Designing a minibinder against ribosomal protein uL24

The target was large ribosomal subunit protein uL24 from Methanobrevibacter: MSKQPRKQRKALYNAPAHTRGKHLNVTLSKELRADIGKRSLPIRSGDTVRVLRGDFDGHEGKVIDVNYSSYKVTIEEVTLAKPDGTTTFLPVDPSNLMIIDADLDDDRRIKNKGDS

The starting binder had 76 residues: PKERYLKLLKKAYDYLKKNKDYYYVEIINKNGLYIKVKVDKKEIIVKDKDGKKYKYKYKSKEEFYKIAEEIVEKFL

The site spanned target residues Asp55 to Glu60 and Glu76 to Pro83. The binder's first strand paired with a target strand, making backbone hydrogen bonds to target Glu77, Thr79 and Ala81. Its first helix lay over target Phe56, His59, Val78 and Leu80, and formed salt bridges with nearby target Asp55, Asp57 and Glu60.

All structures and binding effects here were computed, and none was measured. Each round was compared with the parent, the best design up to that point.

1. Changing tyrosine 22 to phenylalanine, valine 25 to lysine, glutamate 26 to tryptophan and isoleucine 28 to tyrosine was predicted to weaken binding greatly. No reliable bound structure emerged. In the parent, binder Val25 rested against target Leu80, so a charge at this nonpolar spot may have been costly, although the other changes could share the blame.

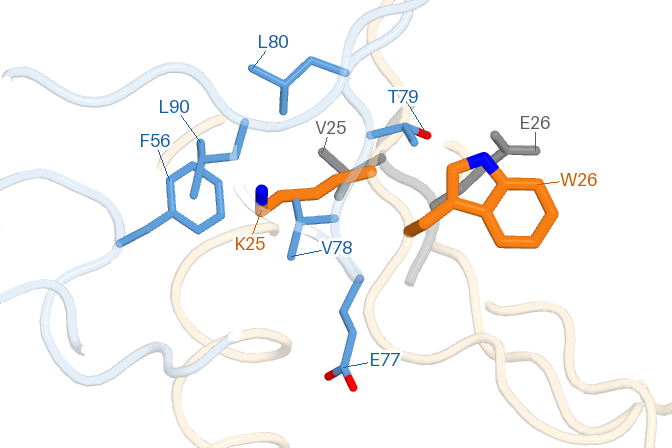
Glutamate 26 to tryptophan and valine 25 to lysine, overlaid on the parent's pose near target Thr79 and Leu80, with old side chains gray, new ones orange and target residues blue. Here and below, any dashes link polar atoms that lie close in one sampled model; the text counts only contacts that most of the models share.

2. The expectation was that alanine 12 to serine, glutamate 26 to arginine, isoleucine 27 to leucine and isoleucine 28 to leucine weakened binding severely. Binder Ala12 and Ile27 had only grazed the target, while binder Glu26 and Ile28 belonged to the strand pairing. Isoleucine favors strands more than leucine does, which may have mattered, but the variant could not be placed well enough to tell.

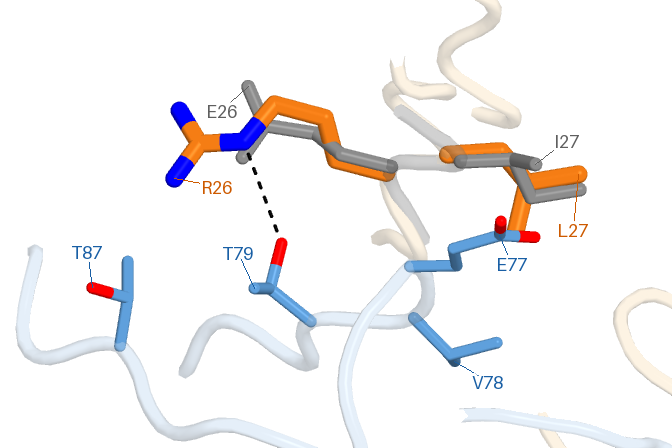
Glutamate 26 to arginine and isoleucine 27 to leucine, near target Glu77, Val78 and Thr79.

3. Tyrosine 5 to asparagine with valine 25 to histidine sharply weakened modelled binding to the target. Binder Tyr5 had hydrogen-bonded to target Glu77, and the new contacts were uncertain. As in round 1, a larger, more polar residue replaced the valine beside target Leu80, a plausible but unproven cause.

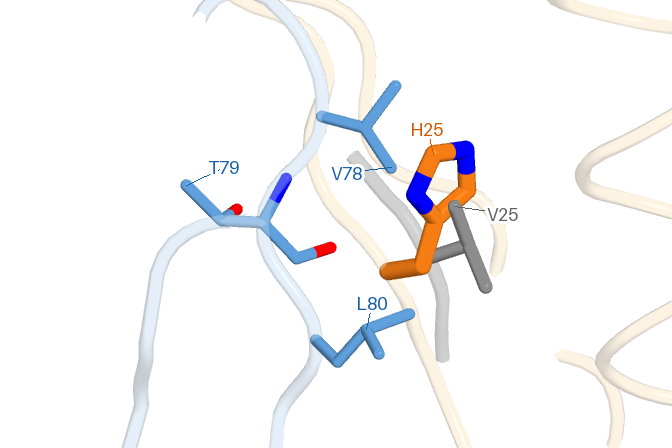
Valine 25 to histidine, beside target Val78, Thr79 and Leu80.

4. As for arginine 4 to tyrosine, tyrosine 15 to phenylalanine, glutamate 26 to leucine and isoleucine 28 to asparagine, predicted affinity fell steeply. The model gave no dependable complex. Chemically, tyrosine could not replace the salt bridge from binder Arg4 to target Glu60, nor leucine the side-chain hydrogen bond from binder Glu26 to target Thr79.

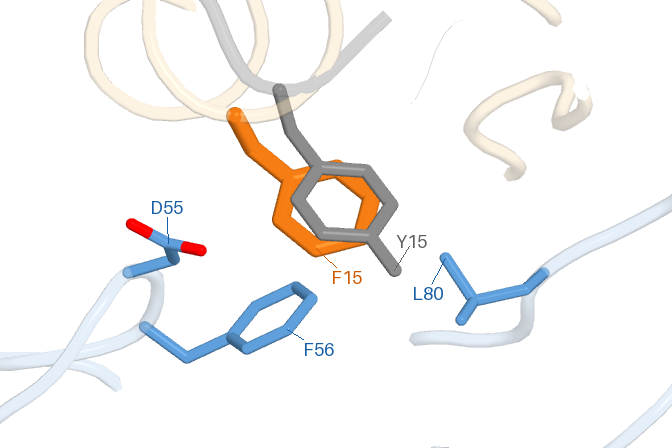
Tyrosine 15 to phenylalanine, with target Asp55, Phe56 and Leu80.

5. Due to lysine 11 to arginine, tyrosine 15 to histidine, glutamate 26 to valine and isoleucine 28 to leucine, the computed interaction was undermined. Binder Arg11 preserved the salt bridge to target Asp57, and the strand pairing held. Binder His15 gained a hydrogen bond to target Asp55 but no longer reached target Leu80, while binder Val26 lacked the side-chain bond to target Thr79. The losses apparently outweighed the gains, which included a hydrogen bond from binder Arg4 to the backbone of target Glu60.

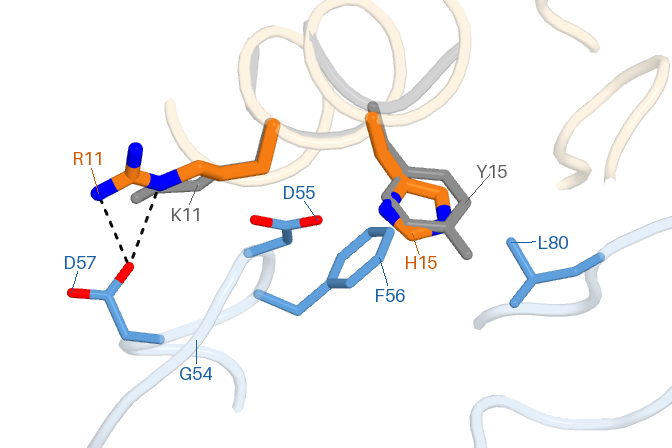
Lysine 11 to arginine and tyrosine 15 to histidine, near target Asp55, Phe56, Asp57 and Leu80.

6. Leucine 8 to alanine with tyrosine 24 to isoleucine was predicted to weaken binding greatly. Binder Leu8 had nestled against target Phe56, His59 and Val78, and binder Tyr24 against target Ala81. Alanine may have given up that packing while offering nothing in exchange, but the variant's position was too uncertain to confirm this.

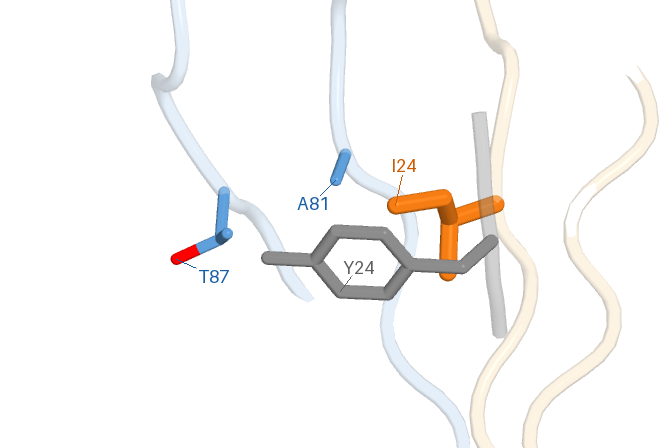
Tyrosine 24 to isoleucine, near target Ala81 and Thr87.

7. The prediction was that arginine 4 to lysine, tyrosine 15 to tryptophan, aspartate 21 to serine and glutamate 26 to isoleucine weakened binding. Binder Trp15 kept the tyrosine's packing partners, and binder Ser21 stayed peripheral. Binder Lys4, although still positive, lost the salt bridge to target Glu60. The bridge from binder Lys7 to target Asp57 and the side-chain bond to target Thr79 also vanished, suggesting that lost polar contacts were responsible.

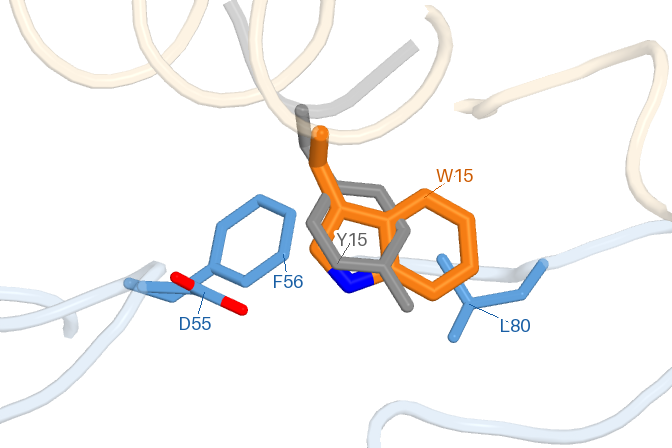
Tyrosine 15 to tryptophan, against target Asp55, Phe56 and Leu80.

8. Tyrosine 22 to lysine, tyrosine 24 to lysine, asparagine 29 to serine and tyrosine 65 to glutamate greatly weakened computed binding to the target. Binder Tyr22 had covered target Leu80, Ala81 and Lys82, whereas its replacement met only the last, a like charge. Binder Lys24 kept its contacts, and binder positions 29 and 65 had little or none. Lost aromatic cover was a reasonable explanation, though binder Arg4 also lost its salt bridge.

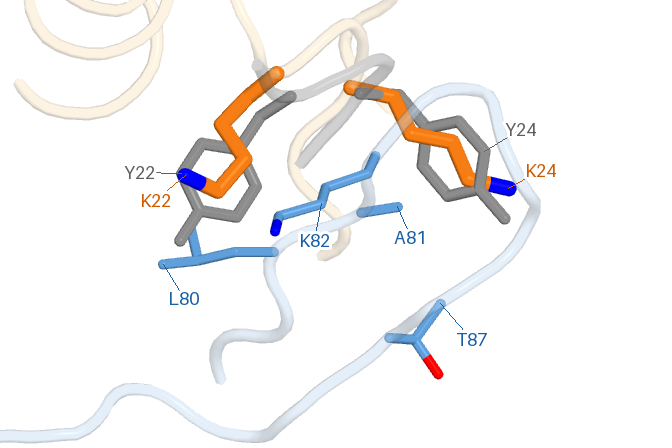
Tyrosine 22 to lysine and tyrosine 24 to lysine, along target Leu80, Ala81 and Lys82.

9. With arginine 4 to serine and isoleucine 28 to leucine, predicted affinity for the target fell. Binder Leu28 retained the backbone bond to target Glu77, but the short, neutral binder Ser4 made no lasting contact. Losing the packing and salt bridge with target Glu60 was the likelier cause.

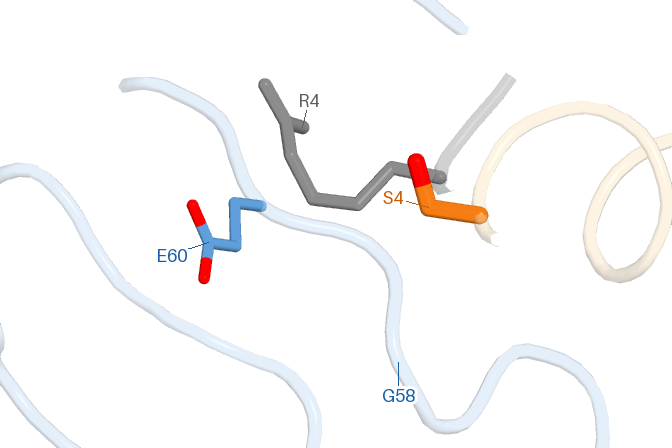
Arginine 4 to serine, near target Gly58 and Glu60.

10. Owing to tyrosine 5 to methionine, tyrosine 15 to tryptophan, tyrosine 23 to isoleucine and asparagine 29 to phenylalanine, the modelled interaction was badly undermined. Methionine lacked the hydroxyl of binder Tyr5, which had bonded to target Glu77, and binder Tyr23 had paired with target Ala81. With no trustworthy complex, the cause remained open.

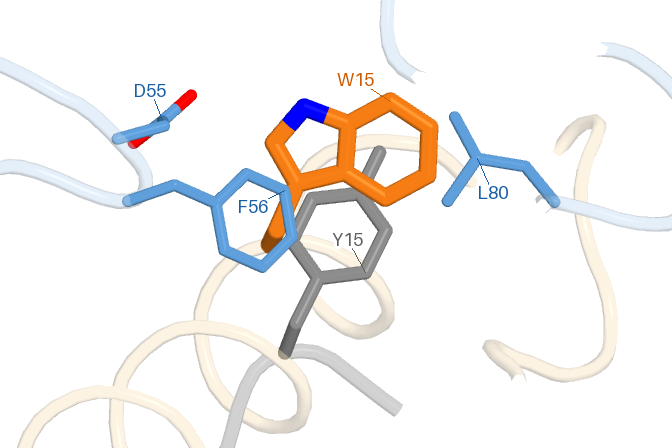
Tyrosine 15 to tryptophan, with target Asp55, Phe56 and Leu80.

11. Lysine 11 to phenylalanine with tyrosine 15 to lysine was predicted to weaken binding drastically. The binder found no convincing placement. Its Lys11 had bridged to target Asp57, and its Tyr15 had lain across target Asp55, Phe56 and Leu80. The changes may have reversed the chemistry needed, putting a bulky ring near acids and a charge over a nonpolar patch.

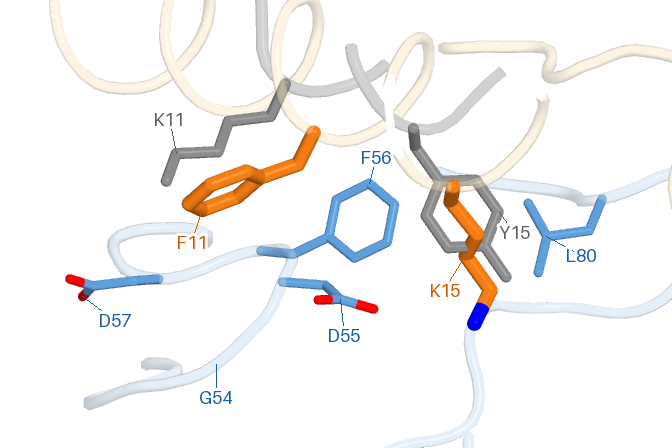
Lysine 11 to phenylalanine and tyrosine 15 to lysine, near target Asp55, Phe56, Asp57 and Leu80.

12. The expectation was that lysine 11 to glycine with tyrosine 15 to phenylalanine strengthened binding, and this variant replaced the starting design as parent. Binder Phe15 kept the packing against target Asp55, Phe56 and Leu80, while binder Gly11 gave up the bridge to target Asp57. Binder Lys18 now packed against target Asp55, and binder Asp14 came near that same acid despite its like charge. Perhaps trimming the side chains let the helix settle closer. Neither change could be credited alone, and the phenylalanine had also been present in round 4.

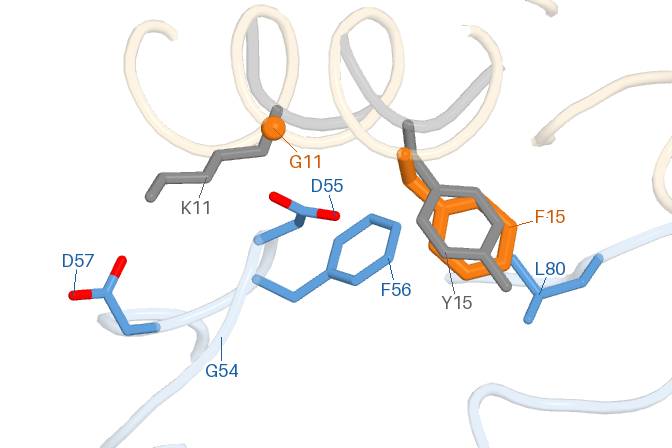
Lysine 11 to glycine and tyrosine 15 to phenylalanine, near target Asp55, Phe56, Asp57 and Leu80.

13. Lysine 7 to arginine, lysine 18 to arginine, aspartate 21 to glutamate and isoleucine 28 to arginine severely weakened predicted binding to the target. Binder Lys7 and Lys18 had formed salt bridges with target Asp57 and Asp55, respectively. Their charges were conserved, yet no reliable complex resulted, and the old contacts did not explain why.

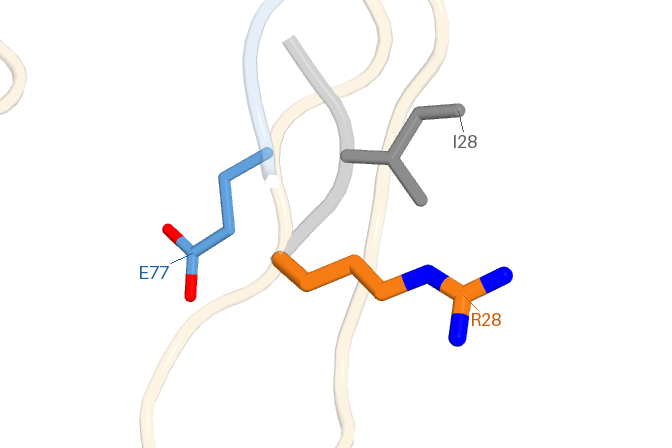
Isoleucine 28 to arginine, overlaid on the parent's pose beside target Glu77.

14. As for arginine 4 to aspartate, aspartate 21 to leucine, tyrosine 24 to isoleucine and valine 25 to serine, computed affinity dropped sharply. The bound arrangement was unresolved. An acid at binder position 4 would probably repel target Glu60, and serine would offer target Leu80 less nonpolar surface than valine had.

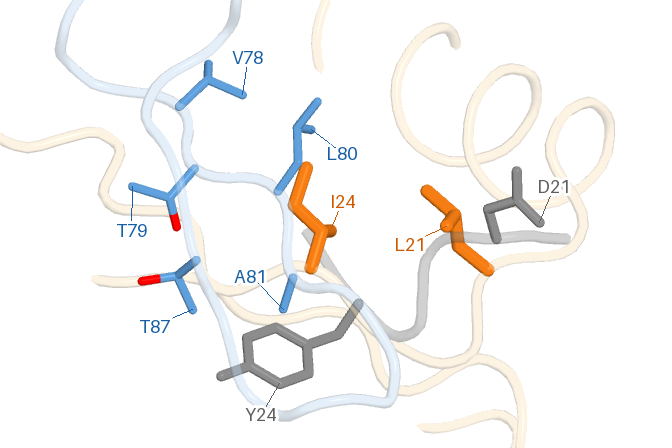
Tyrosine 24 to isoleucine and aspartate 21 to leucine, overlaid on the parent's pose near target Thr79, Leu80 and Ala81.

15. After leucine 8 to asparagine and tyrosine 24 to methionine, the predicted interaction was essentially undisturbed, and the parent was retained. Binder Asn8 traded packing against target Phe56 and Val78 for a hydrogen bond to target His59, while binder Ala12 and Val25 took up contact with target Phe56. Binder Met24 kept its hold on target Ala81, where binder Tyr23 added packing, but binder Tyr5 lost its bond to target Glu77. Gains and losses seemed to cancel.

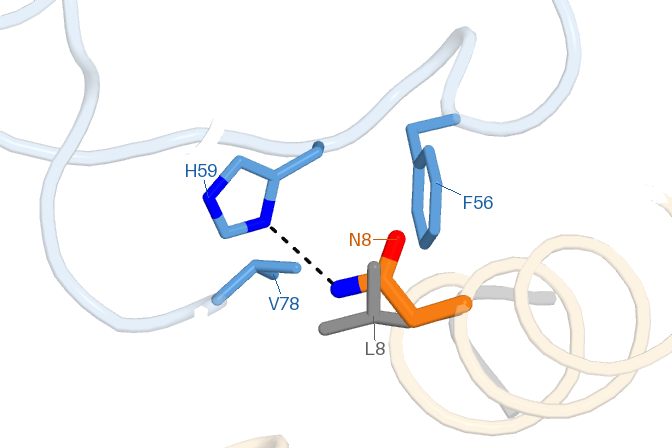
Leucine 8 to asparagine, with target Phe56, His59 and Val78.

16. Lysine 7 to arginine, leucine 8 to asparagine, tyrosine 24 to methionine and isoleucine 28 to arginine were predicted to improve binding, and all were carried forward. The contact shifts of round 15 recurred. Binder Arg7 lost the bridge to target Asp57, binder Glu26 lost its side-chain bond to target Thr79, and binder Arg28 kept the backbone bond to target Glu77. Comparison with round 15 pointed to one or both arginines, though their contacts did not explain the gain. Extra positive charge near target Glu77 may have helped, but the same pair had appeared in round 13, so context mattered.

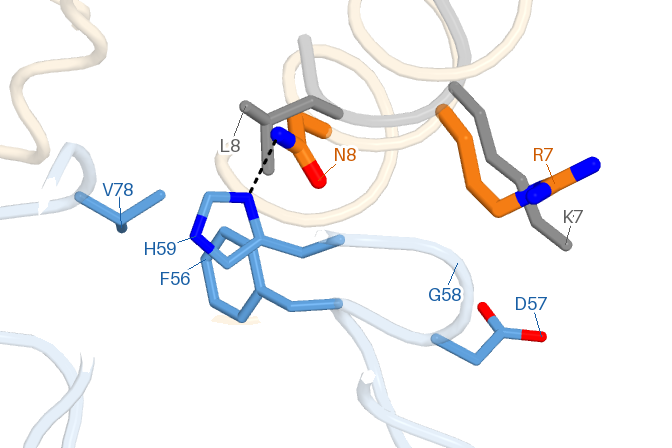
Leucine 8 to asparagine and lysine 7 to arginine, near target Phe56, Asp57 and His59.

17. The prediction was that aspartate 21 to glutamate with glutamate 26 to glutamine weakened binding, so neither was kept. Binder Glu21 reached target Lys82, which the aspartate had only brushed, and binder Gln26 maintained the backbone bond to target Thr79. These contacts did not account for the decline.

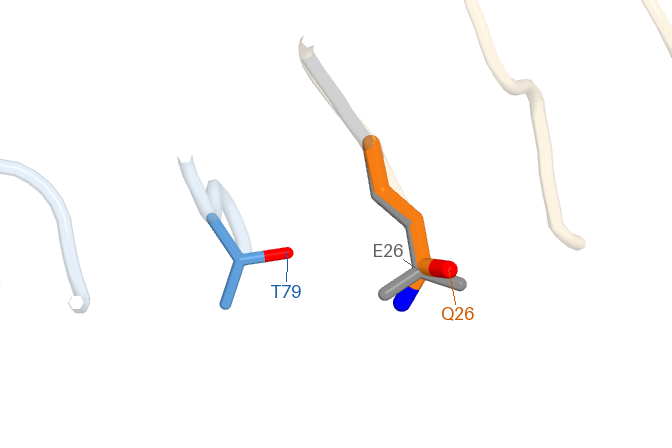
Glutamate 26 to glutamine, beside target Thr79.

The best design came from round 16: PKERYLRNLKGAYDFLKKNKDYYMVEIRNKNGLYIKVKVDKKEIIVKDKDGKKYKYKYKSKEEFYKIAEEIVEKFL

It combined lysine 11 to glycine and tyrosine 15 to phenylalanine with lysine 7 to arginine, leucine 8 to asparagine, tyrosine 24 to methionine and isoleucine 28 to arginine. Its predicted binding was far better than that of the starting design, and its interface was modelled with confidence.

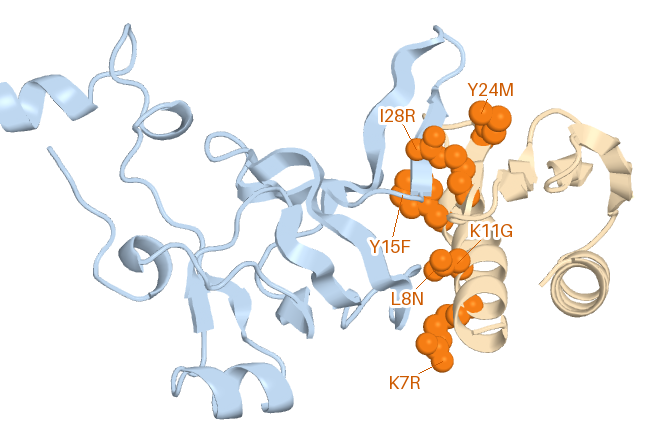
The final complex, with the target pale blue, the binder pale orange and side chains that differ from the start as orange spheres.

Overall, the predictions favored a binder strand whose positions 23, 24, 26 and 28 paired through the backbone with target Ala81, Thr79 and Glu77. Beside it, they favored nonpolar cover for target Phe56 and Leu80, supplied by aromatic rings at binder positions 15 and 22 and by the compact Ala12 and Val25. Binder position 8 accepted either leucine for packing or asparagine for a hydrogen bond to target His59. Around this center, binder Arg4, Lys18 and Lys30 formed salt bridges with target Glu60, Asp55 and Glu77, respectively. Bridges to target Asp57 were dispensable, and glycine served at binder position 11.

The predictions disfavored designs that replaced binder Arg4, put lysine at binder position 15 or 22, or made binder position 25 polar. Every variant that replaced binder Glu26 also fared worse. Because changes always came in groups, each of these preferences remained an inference from combinations.